Mutational analysis of an antibody Fv against a DUF4429 domain-containing protein

The target was a DUF4429 domain-containing protein, possibly a single domain of it: MAEVIAAQGRNGHVSFDGKTVTITREGFAARISHGRGEKSIPLRQIAAVQMKPVSLMTTGFIQFTVPGEISSKTQKGGRGLDAAADENAVLFLKKQEPEFIALGAAIKSALAEL

The starting Fv, with VH and VL each numbered sequentially, was: VH: QVQLQESGAELVRPGASVKLSCKASGYDITDAYMNWVKQRPGQGLEWIGNIVLEEDTLNYNQKFKDKATLTVDKSSNTAYIQLSSPTSEDSAVYYCTRSPDILLYWGQGTTLTVSA VL: DIQLTQSPALMSASPGEKVTMTCSASSSVSYMYWYQQKPRSSPKPWIYLDSNLTSGVPARFSGSGSGTSYSLTISSMEAEDAATYYCQQLSSSSSTFGGGTKLELK

Folding the sequences together gives this model.
């Protein structure tokens, strides 16, 4: 039985239970940027997980590519929208980064076993 | 959206401390960093330092650690950079810039001239 | 500290020409960013994370490279592309900018 792994970011909370990635927009920063809500992405629907570490001048992010979604970073124009506007992405600060590293590793490992 | 309005051009004598301002208006909750960048003709761009918003953490480029002091007045949404003991090397355009995942918002720049 | 050298410092191109400019690092960098700056204007973010175009950047622009060698390419020069382009390396602990490549319309 897989443990739930979770990470709290600047504009969202992400959890993974072994089968489903759940993005929750409940905090003040998250509600303003994306509104209140929850999005569940089945692991089988994730084509890619992209992770950018926190830099000296910018936030980090985790982003999930789901083929066929209009809001995906795979939109026409090739390079996508800012992660801040992506409903499949969550931004994080330096103090939040360790949880996202662990979460991303777990999701990538689960994807490799499909 | 965030708009950044910087203070007007300054002419100062060497050694006379100077304080430049950057007033933010509008809102983007993903906006996490307030940065200052220096530009001299022929010298390009240099990152001076930043304040990590909500954490109140200060980070300085080591080159500027003894030159620049960064502060924020939260009641007026205004960031400041104070330059100590200015010399002709400090004559430049100073930009404030705010960032979530990229340096998205830029002020118009403040020209500082340090007279001889 | 990582030094960035942009080449050439100055170049010109006619409309329709392919333009390539380079940014070389003194040691391997984590991520490369590019900015466009026109006279009397602040820099604009142009390319982030080596190859991603910021919103509103024309598709004729591309970024490529890794390690110590990066480039910005314009597939077909247009008059509005005349500007100075700066590269920036950005990591968890440092940020440096290149000296710029000024691109002029021939």
């Amino acid at each position: 039985m897989a443990e739930v792994i979770a990470a709290q970011g600047r504009n969202g909370h992400v959890s993974f239970d072994g089968k489903t990635v759940t993005i929750t927009r409940e905090g003040f920063a998250a509600r303003i940027s994306h509104g209140r809500g929850e999005k569940s992405i089945p692991l089988r629907q994730i084509a890619a997980v992209q992770m950018k570490p926190v830099s000296l001048m910018t936030t980090g992010f985790i982003q999930f590519t789901v083929p066929g979604e209009i809001s995906s970073k795979t939109q026409k124009g090739g390079r996508g929208l800012d992660a801040a506007a992506d409903e499949n992405a969550v931004l994080f600060l330096k103090k939040q980064e360790p949880e996202f590293i662990a979460l991303g590793a777990a999701i990538k490992s689960a994807l490799a076993e499909l | 959206q965030v708009q950044l309005q910087e203070s007007g051009a300054e002419l100062v004598r060497p050694g006379a401390s100077v304080k430049l301002s950057c007033k933010a208006s509008g809102y983007d909750i993903t906006d996490a960093y307030m940065n200052w960048v220096k530009q001299r003709p022929g010298q390009g761009l240099e990152w001076i330092g930043n304040i990590v918003l909500e954490e109140d953490t200060l980070n300085y480029n080591q080159k500027f650690k003894d030159k620049a002091t960064l502060t924020v007045d939260k009641s007026s949404n205004t960031a400041y950079i104070q330059l100590s003991s200015p010399t002709s090397e400090d004559s430049a355009v100073y930009y404030c810039t705010r960032s979530p995942d990229i340096l998205l918002y830029w002020g118009q720049g403040t020209t500082l001239t340090v007279s001889a | 500290d990582i030094q960035l050298t942009q080449s050439p410092a100055l170049m010109s191109a006619s409309p329709g020409e392919k333009v390539t400019m380079t940014c070389s690092a003194s040691s391997s960098v984590s991520y490369m960013y590019w900015y466009q700056q026109k006279p009397r204007s602040s820099p604009k973010p142009w390319i982030y994370l080596d190859s991603n175009l910021t919103s509103g950047v024309p598709a004729r622009f591309s970024g490529s490279g890794s390690g110590t060698s990066y480039s910005l390419t314009i597939s077909s020069m247009e008059a509005e592309d005349a500007a100075t382009y700066y590269c920036q390396q950005l990591s968890s602990s440092s940020s440096t900018f290149g000296g710029g490549t000024k691109l002029e319309l021939k």

All structures and effects on binding described here came from computation, not experiment.

The first variant, VH D101F, replaced a CDR-H3 aspartate that hydrogen-bonded to the backbone of target A83 but lay near the like charge of D82. With it in place, the Fv was predicted to bind worse than the starting design, and no reliable pose emerged. The lost hydrogen bond or added bulk may have outweighed any relief of repulsion.

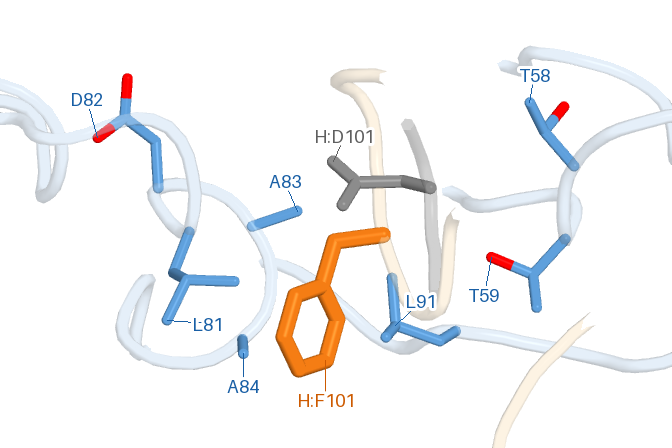
VH D101F near target D82, A83 and A84, with the old side chain gray, the new one orange and target residues blue. These views use one predicted model apiece and draw its polar contacts as dashes; the text follows the consensus of the predictions, so the two can differ.

VL S91F altered a CDR-L3 serine that shared a backbone-to-backbone hydrogen bond with target L56. Modelled binding weakened, and the pose was uncertain. That bond does not require serine, so the contacts left the loss unexplained.

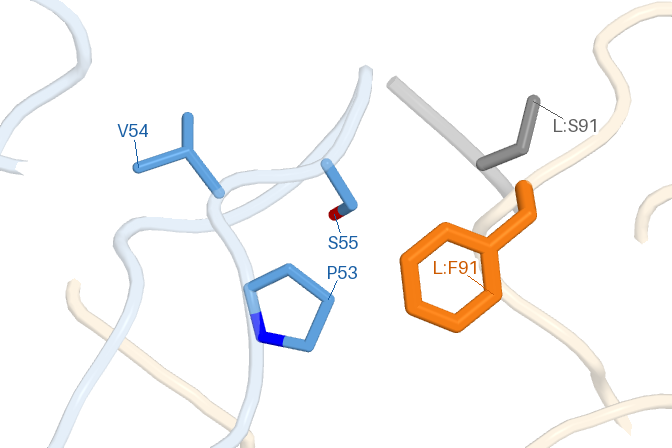
VL S91F with target P53, V54 and S55.

VH N35R/VL S95R changed a CDR-H1 asparagine resting against target M57 and a CDR-L3 serine that grazed L56 and M57. The computed consequence was a large loss in complex formation, with no dependable pose. Long, charged side chains probably suited this hydrophobic loop poorly, although neither mutation was isolated.

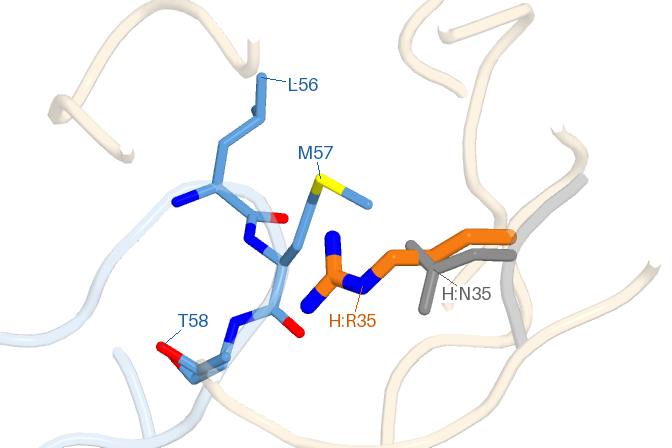
VH N35R, laid onto the earlier design's pose, with target L56, M57 and T58.

VH Y33F removed the hydroxyl from a CDR-H1 tyrosine that lay against target L56 through T59 and hydrogen-bonded to the T58 backbone. Predicted affinity was similar, and the starting design remained the current lead. F33 contacted target M57, T58, T59 and L93, suggesting that packing mattered more than the hydrogen bond.

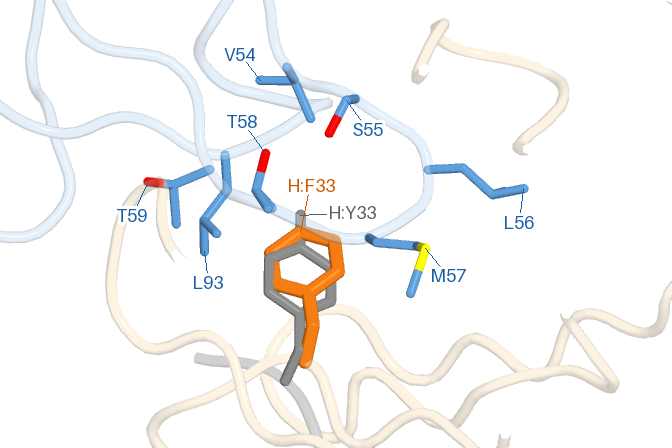
VH Y33F with target V54 through T59 and L93.

VH Y27S/VL L49I replaced a CDR-H1 tyrosine touching target I32 and a CDR-L2 leucine touching K52. The Fv was expected to bind about as well, and the pair was not kept. VH S27 made no lasting contact, VL I49 met target F61, and VL Y31 took up K52. The target I32 contact thus appeared dispensable or compensated.

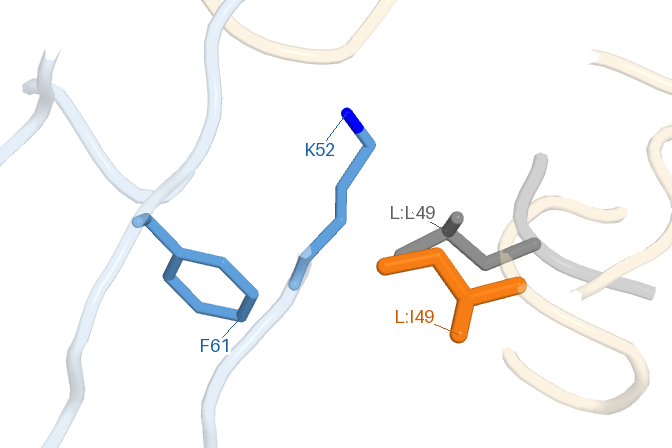
VL L49I with target K52 and F61.

VH P100T/VL L90S changed a CDR-H3 proline whose backbone bonded to that of target T59 and a CDR-L3 leucine lying against S55 and M57. Modelled binding improved, and this variant became the current lead. VH T100 kept the backbone bond and reached target L91, while VL S90 hydrogen-bonded to target S55. Either the added packing or the polar pairing could have helped.

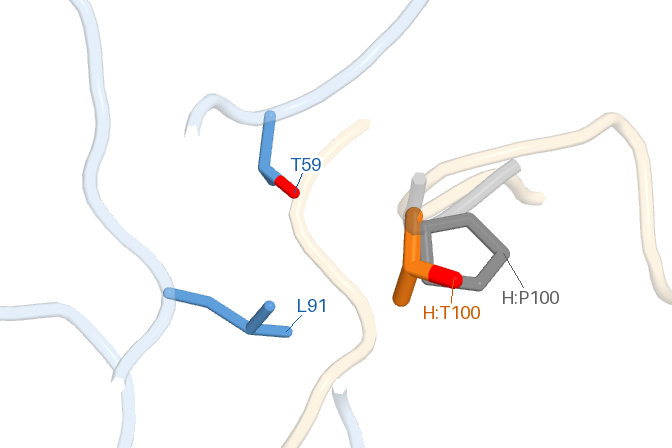
VH P100T with target T59 and L91.

VL S94P replaced a CDR-L3 serine that only brushed target L56. A large loss in complex formation was predicted against the current lead, and no reliable pose was found. Proline restricts the backbone and lacks an amide hydrogen, so it may have distorted the loop.

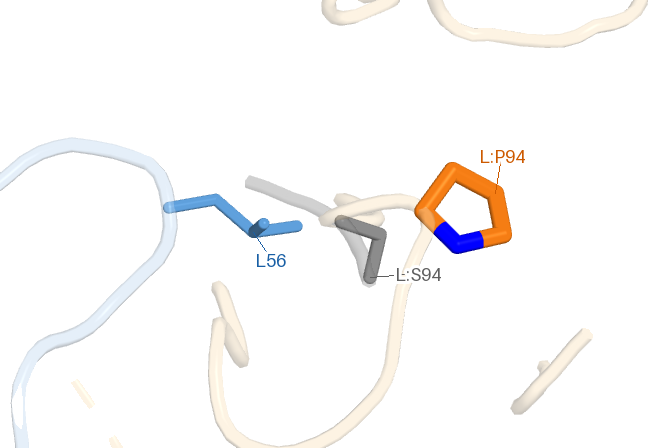
VL S94P with target L56.

VL S90N replaced the serine hydrogen-bonded to target S55. Computed affinity was lower. N90 retained that bond and added packing and a hydrogen bond to the target M57 backbone, but VH I29 lost its bond to target R10, and VH T30 left A84 and L91. The local gains may have come at the expense of fit elsewhere.

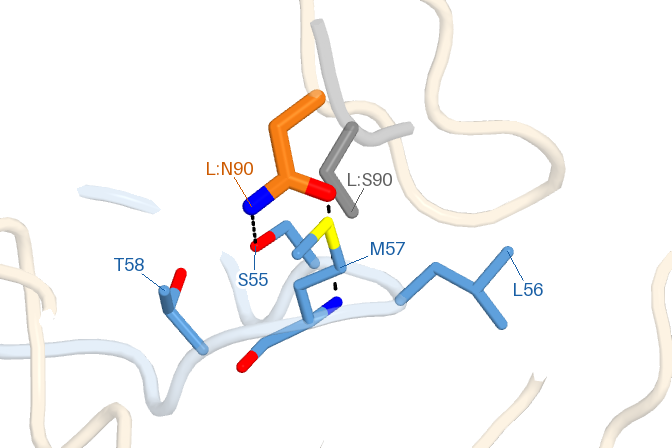
VL S90N with target S55 through T58.

VH Y33F/VL S94R altered the tyrosine contacting target M57 through T59 and L93, with its bond to the T58 backbone, and the serine grazing L56. The Fv was predicted to bind worse. VH F33 kept the packing without the bond, VL R94 still hardly reached target L56, and the same VH I29 and T30 contacts disappeared. Since VH Y33F alone had been neutral in the starting design, the arginine was the likelier cause.

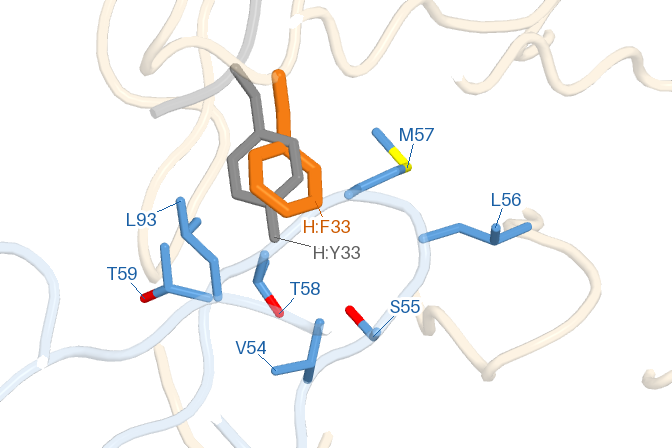
VH Y33F with target V54 through T59 and L93.

VH I29Y/L103F enlarged two residues. I29, in CDR-H1, had touched target F28, A30 and I32 and formed a backbone bond to R10, while L103, in CDR-H3, had touched M57. Modelled binding was essentially unchanged, and the current lead stood. VH Y29 moved to target S33 and A84 without the R10 bond, and VH F103 contacted target M57 and T58. Gains and losses may have cancelled.

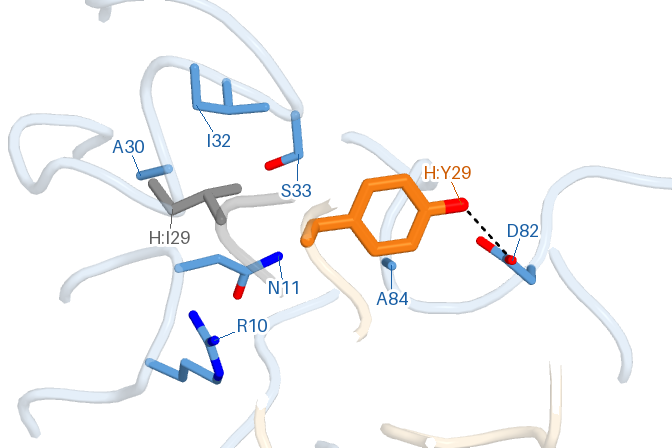
VH I29Y with target R10, A30, I32, S33 and A84.

VH L104I changed a CDR-H3 leucine with no persistent target contact. The computed result was a gain in complex formation, making this the current lead. The pose shifted, I104 packed against target M57 and T58, and VH N35 bonded to the target L56 backbone. Branching nearer the backbone may have seated this loop better, outweighing lost contacts at VH I29 and T30.

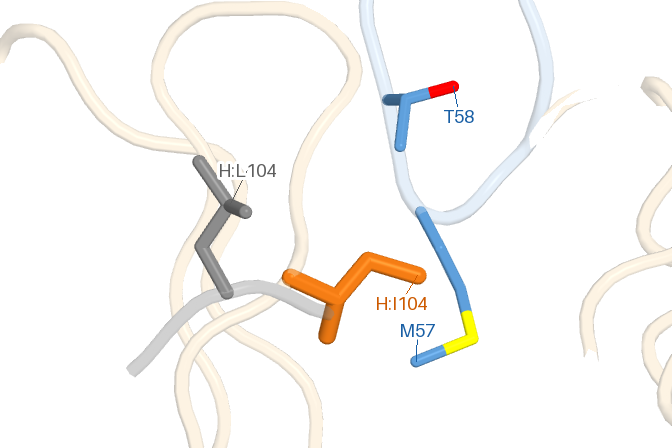
VH L104I with target M57 and T58, the old binder laid onto the new pose.

VH Y33I replaced the ring that now spanned target V54, L56 through T59 and L93. Predicted affinity was similar, and the mutation was not kept. I33 retained only target M57 through T59, while VH W47 gained M57 and VH E55 gained K95. Hydrophobic cover of the central residues seemed sufficient without an aromatic ring.

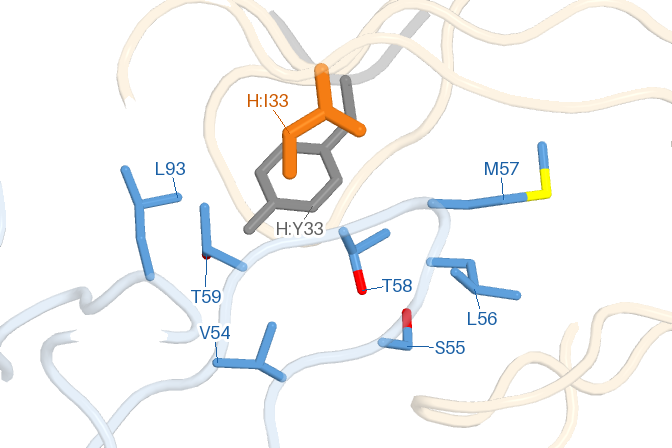
VH Y33I with target V54 through T59 and L93.

VL S90Q lengthened the serine that hydrogen-bonded to target S55 and now also touched M57. The Fv was expected to bind better, and this variant became the current lead. Q90 made the same contacts, so they did not explain the gain. Its longer, more flexible side chain might have placed the amide more comfortably than asparagine had.

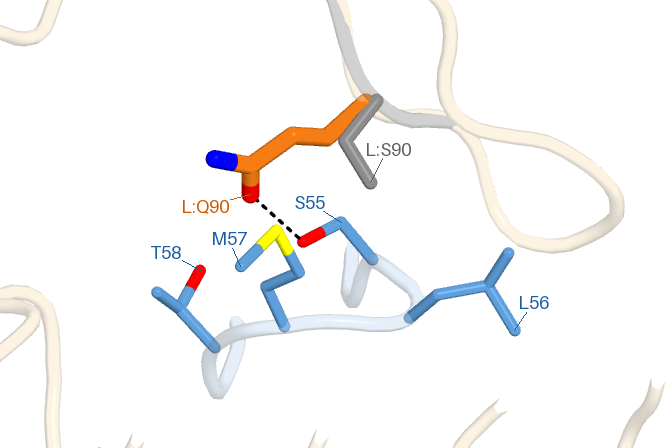
VL S90Q with target S55 through T58.

VL N52D/S91Y changed a CDR-L2 asparagine that touched target G80 and bonded to the L81 backbone, along with the serine paired with the L56 backbone. Modelled binding improved, and both mutations entered the current lead. VL D52 kept its contacts and added a salt bridge to target K73. VL Y91 lay against target P53 and S55 and hydrogen-bonded to K52 and the P53 backbone. Its hydroxyl might explain the contrast with phenylalanine, but the background differed and neither mutation was tested alone.

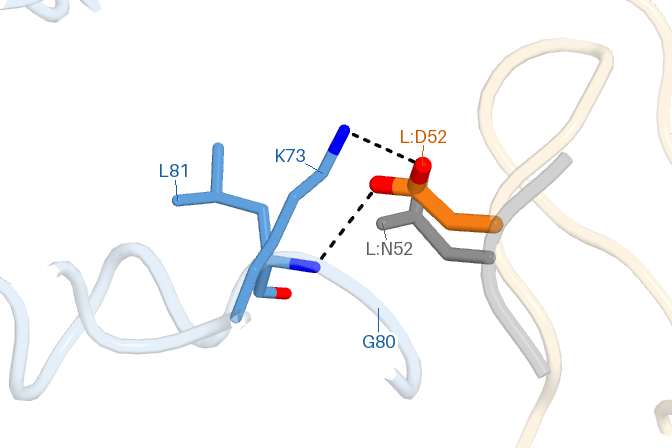
VL N52D with target K73, G80 and L81.

VH N35Q/VL S94N altered the asparagine that bonded to the target L56 backbone and touched M57, plus the serine at the edge of L56. A large loss in complex formation was predicted. VH Q35 kept the packing but lost the bond, and VL N94 remained marginal. A longer residue may have fitted poorly at VH 35, although every variant changing VL S94 had also fared worse.

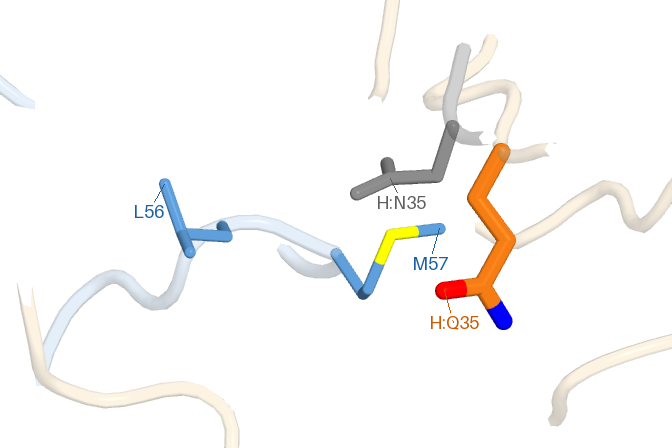
VH N35Q with target L56 and M57.

VH D101M/VL Y91R replaced the aspartate, now bonded through its backbone to target T59 and touching A84, and the tyrosine engaging K52, P53 and S55. Computed affinity was far lower. In a shifted pose, VH M101 contacted target F61, A83 and L91 without the T59 bonds, and VL R91 made only a backbone bond to target L56. The lost hydrogen bonds or a positive charge near target K52 could have been responsible.

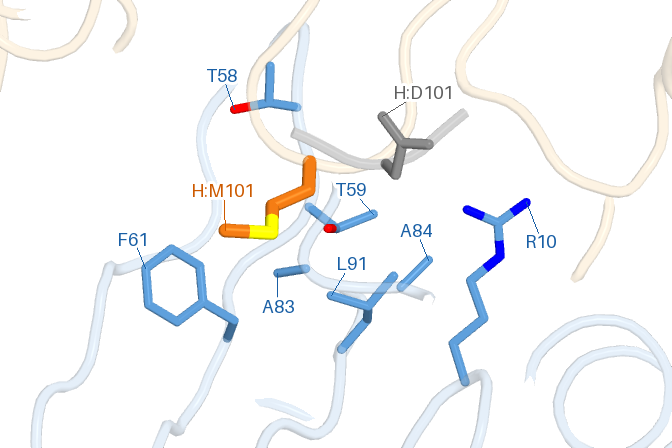
VH D101M with target T59, F61, A83, A84 and L91.

The best design combined VH P100T/L104I with VL N52D/L90Q/S91Y. It was predicted to bind far better than the starting Fv and had a confidently modelled interface: VH: QVQLQESGAELVRPGASVKLSCKASGYDITDAYMNWVKQRPGQGLEWIGNIVLEEDTLNYNQKFKDKATLTVDKSSNTAYIQLSSPTSEDSAVYYCTRSTDILIYWGQGTTLTVSA VL: DIQLTQSPALMSASPGEKVTMTCSASSSVSYMYWYQQKPRSSPKPWIYLDSDLTSGVPARFSGSGSGTSYSLTISSMEAEDAATYYCQQQYSSSSTFGGGTKLELK

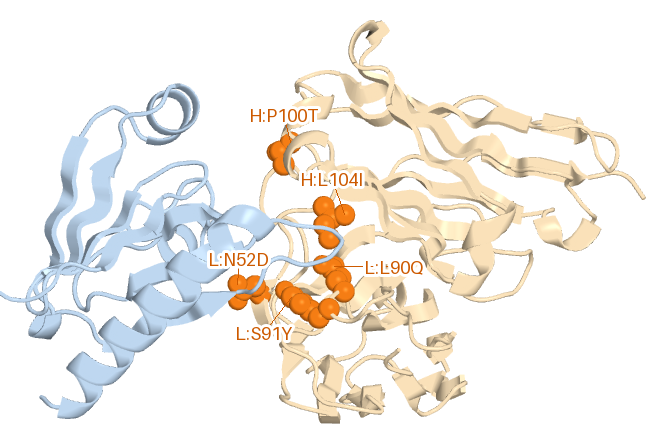
The final complex, with the target pale blue, the Fv pale orange and side chains differing from the start shown as orange spheres.

Overall, the predictions favored a close fit around the target loop from P53 to T59. Its hydrophobic center was best served by isoleucine at VH 104 and by tyrosine, phenylalanine or isoleucine at VH 33. Its polar groups paired with short amides at VH N35 and N50, glutamine at VL 90 and the backbone of VH D101, next to T100. Around this core, the favored design placed tyrosine at VL 91 against target K52 and P53, and acidic residues at VL 52 and VH 54 opposite target K73 and R10.

The predictions argued against hydrophobic replacements for VH D101, longer residues at VH 35, asparagine at VL 90, arginine in CDR-L3 and replacing VL S94, especially with proline. Several of these cautions rested on paired mutations and were correspondingly less certain.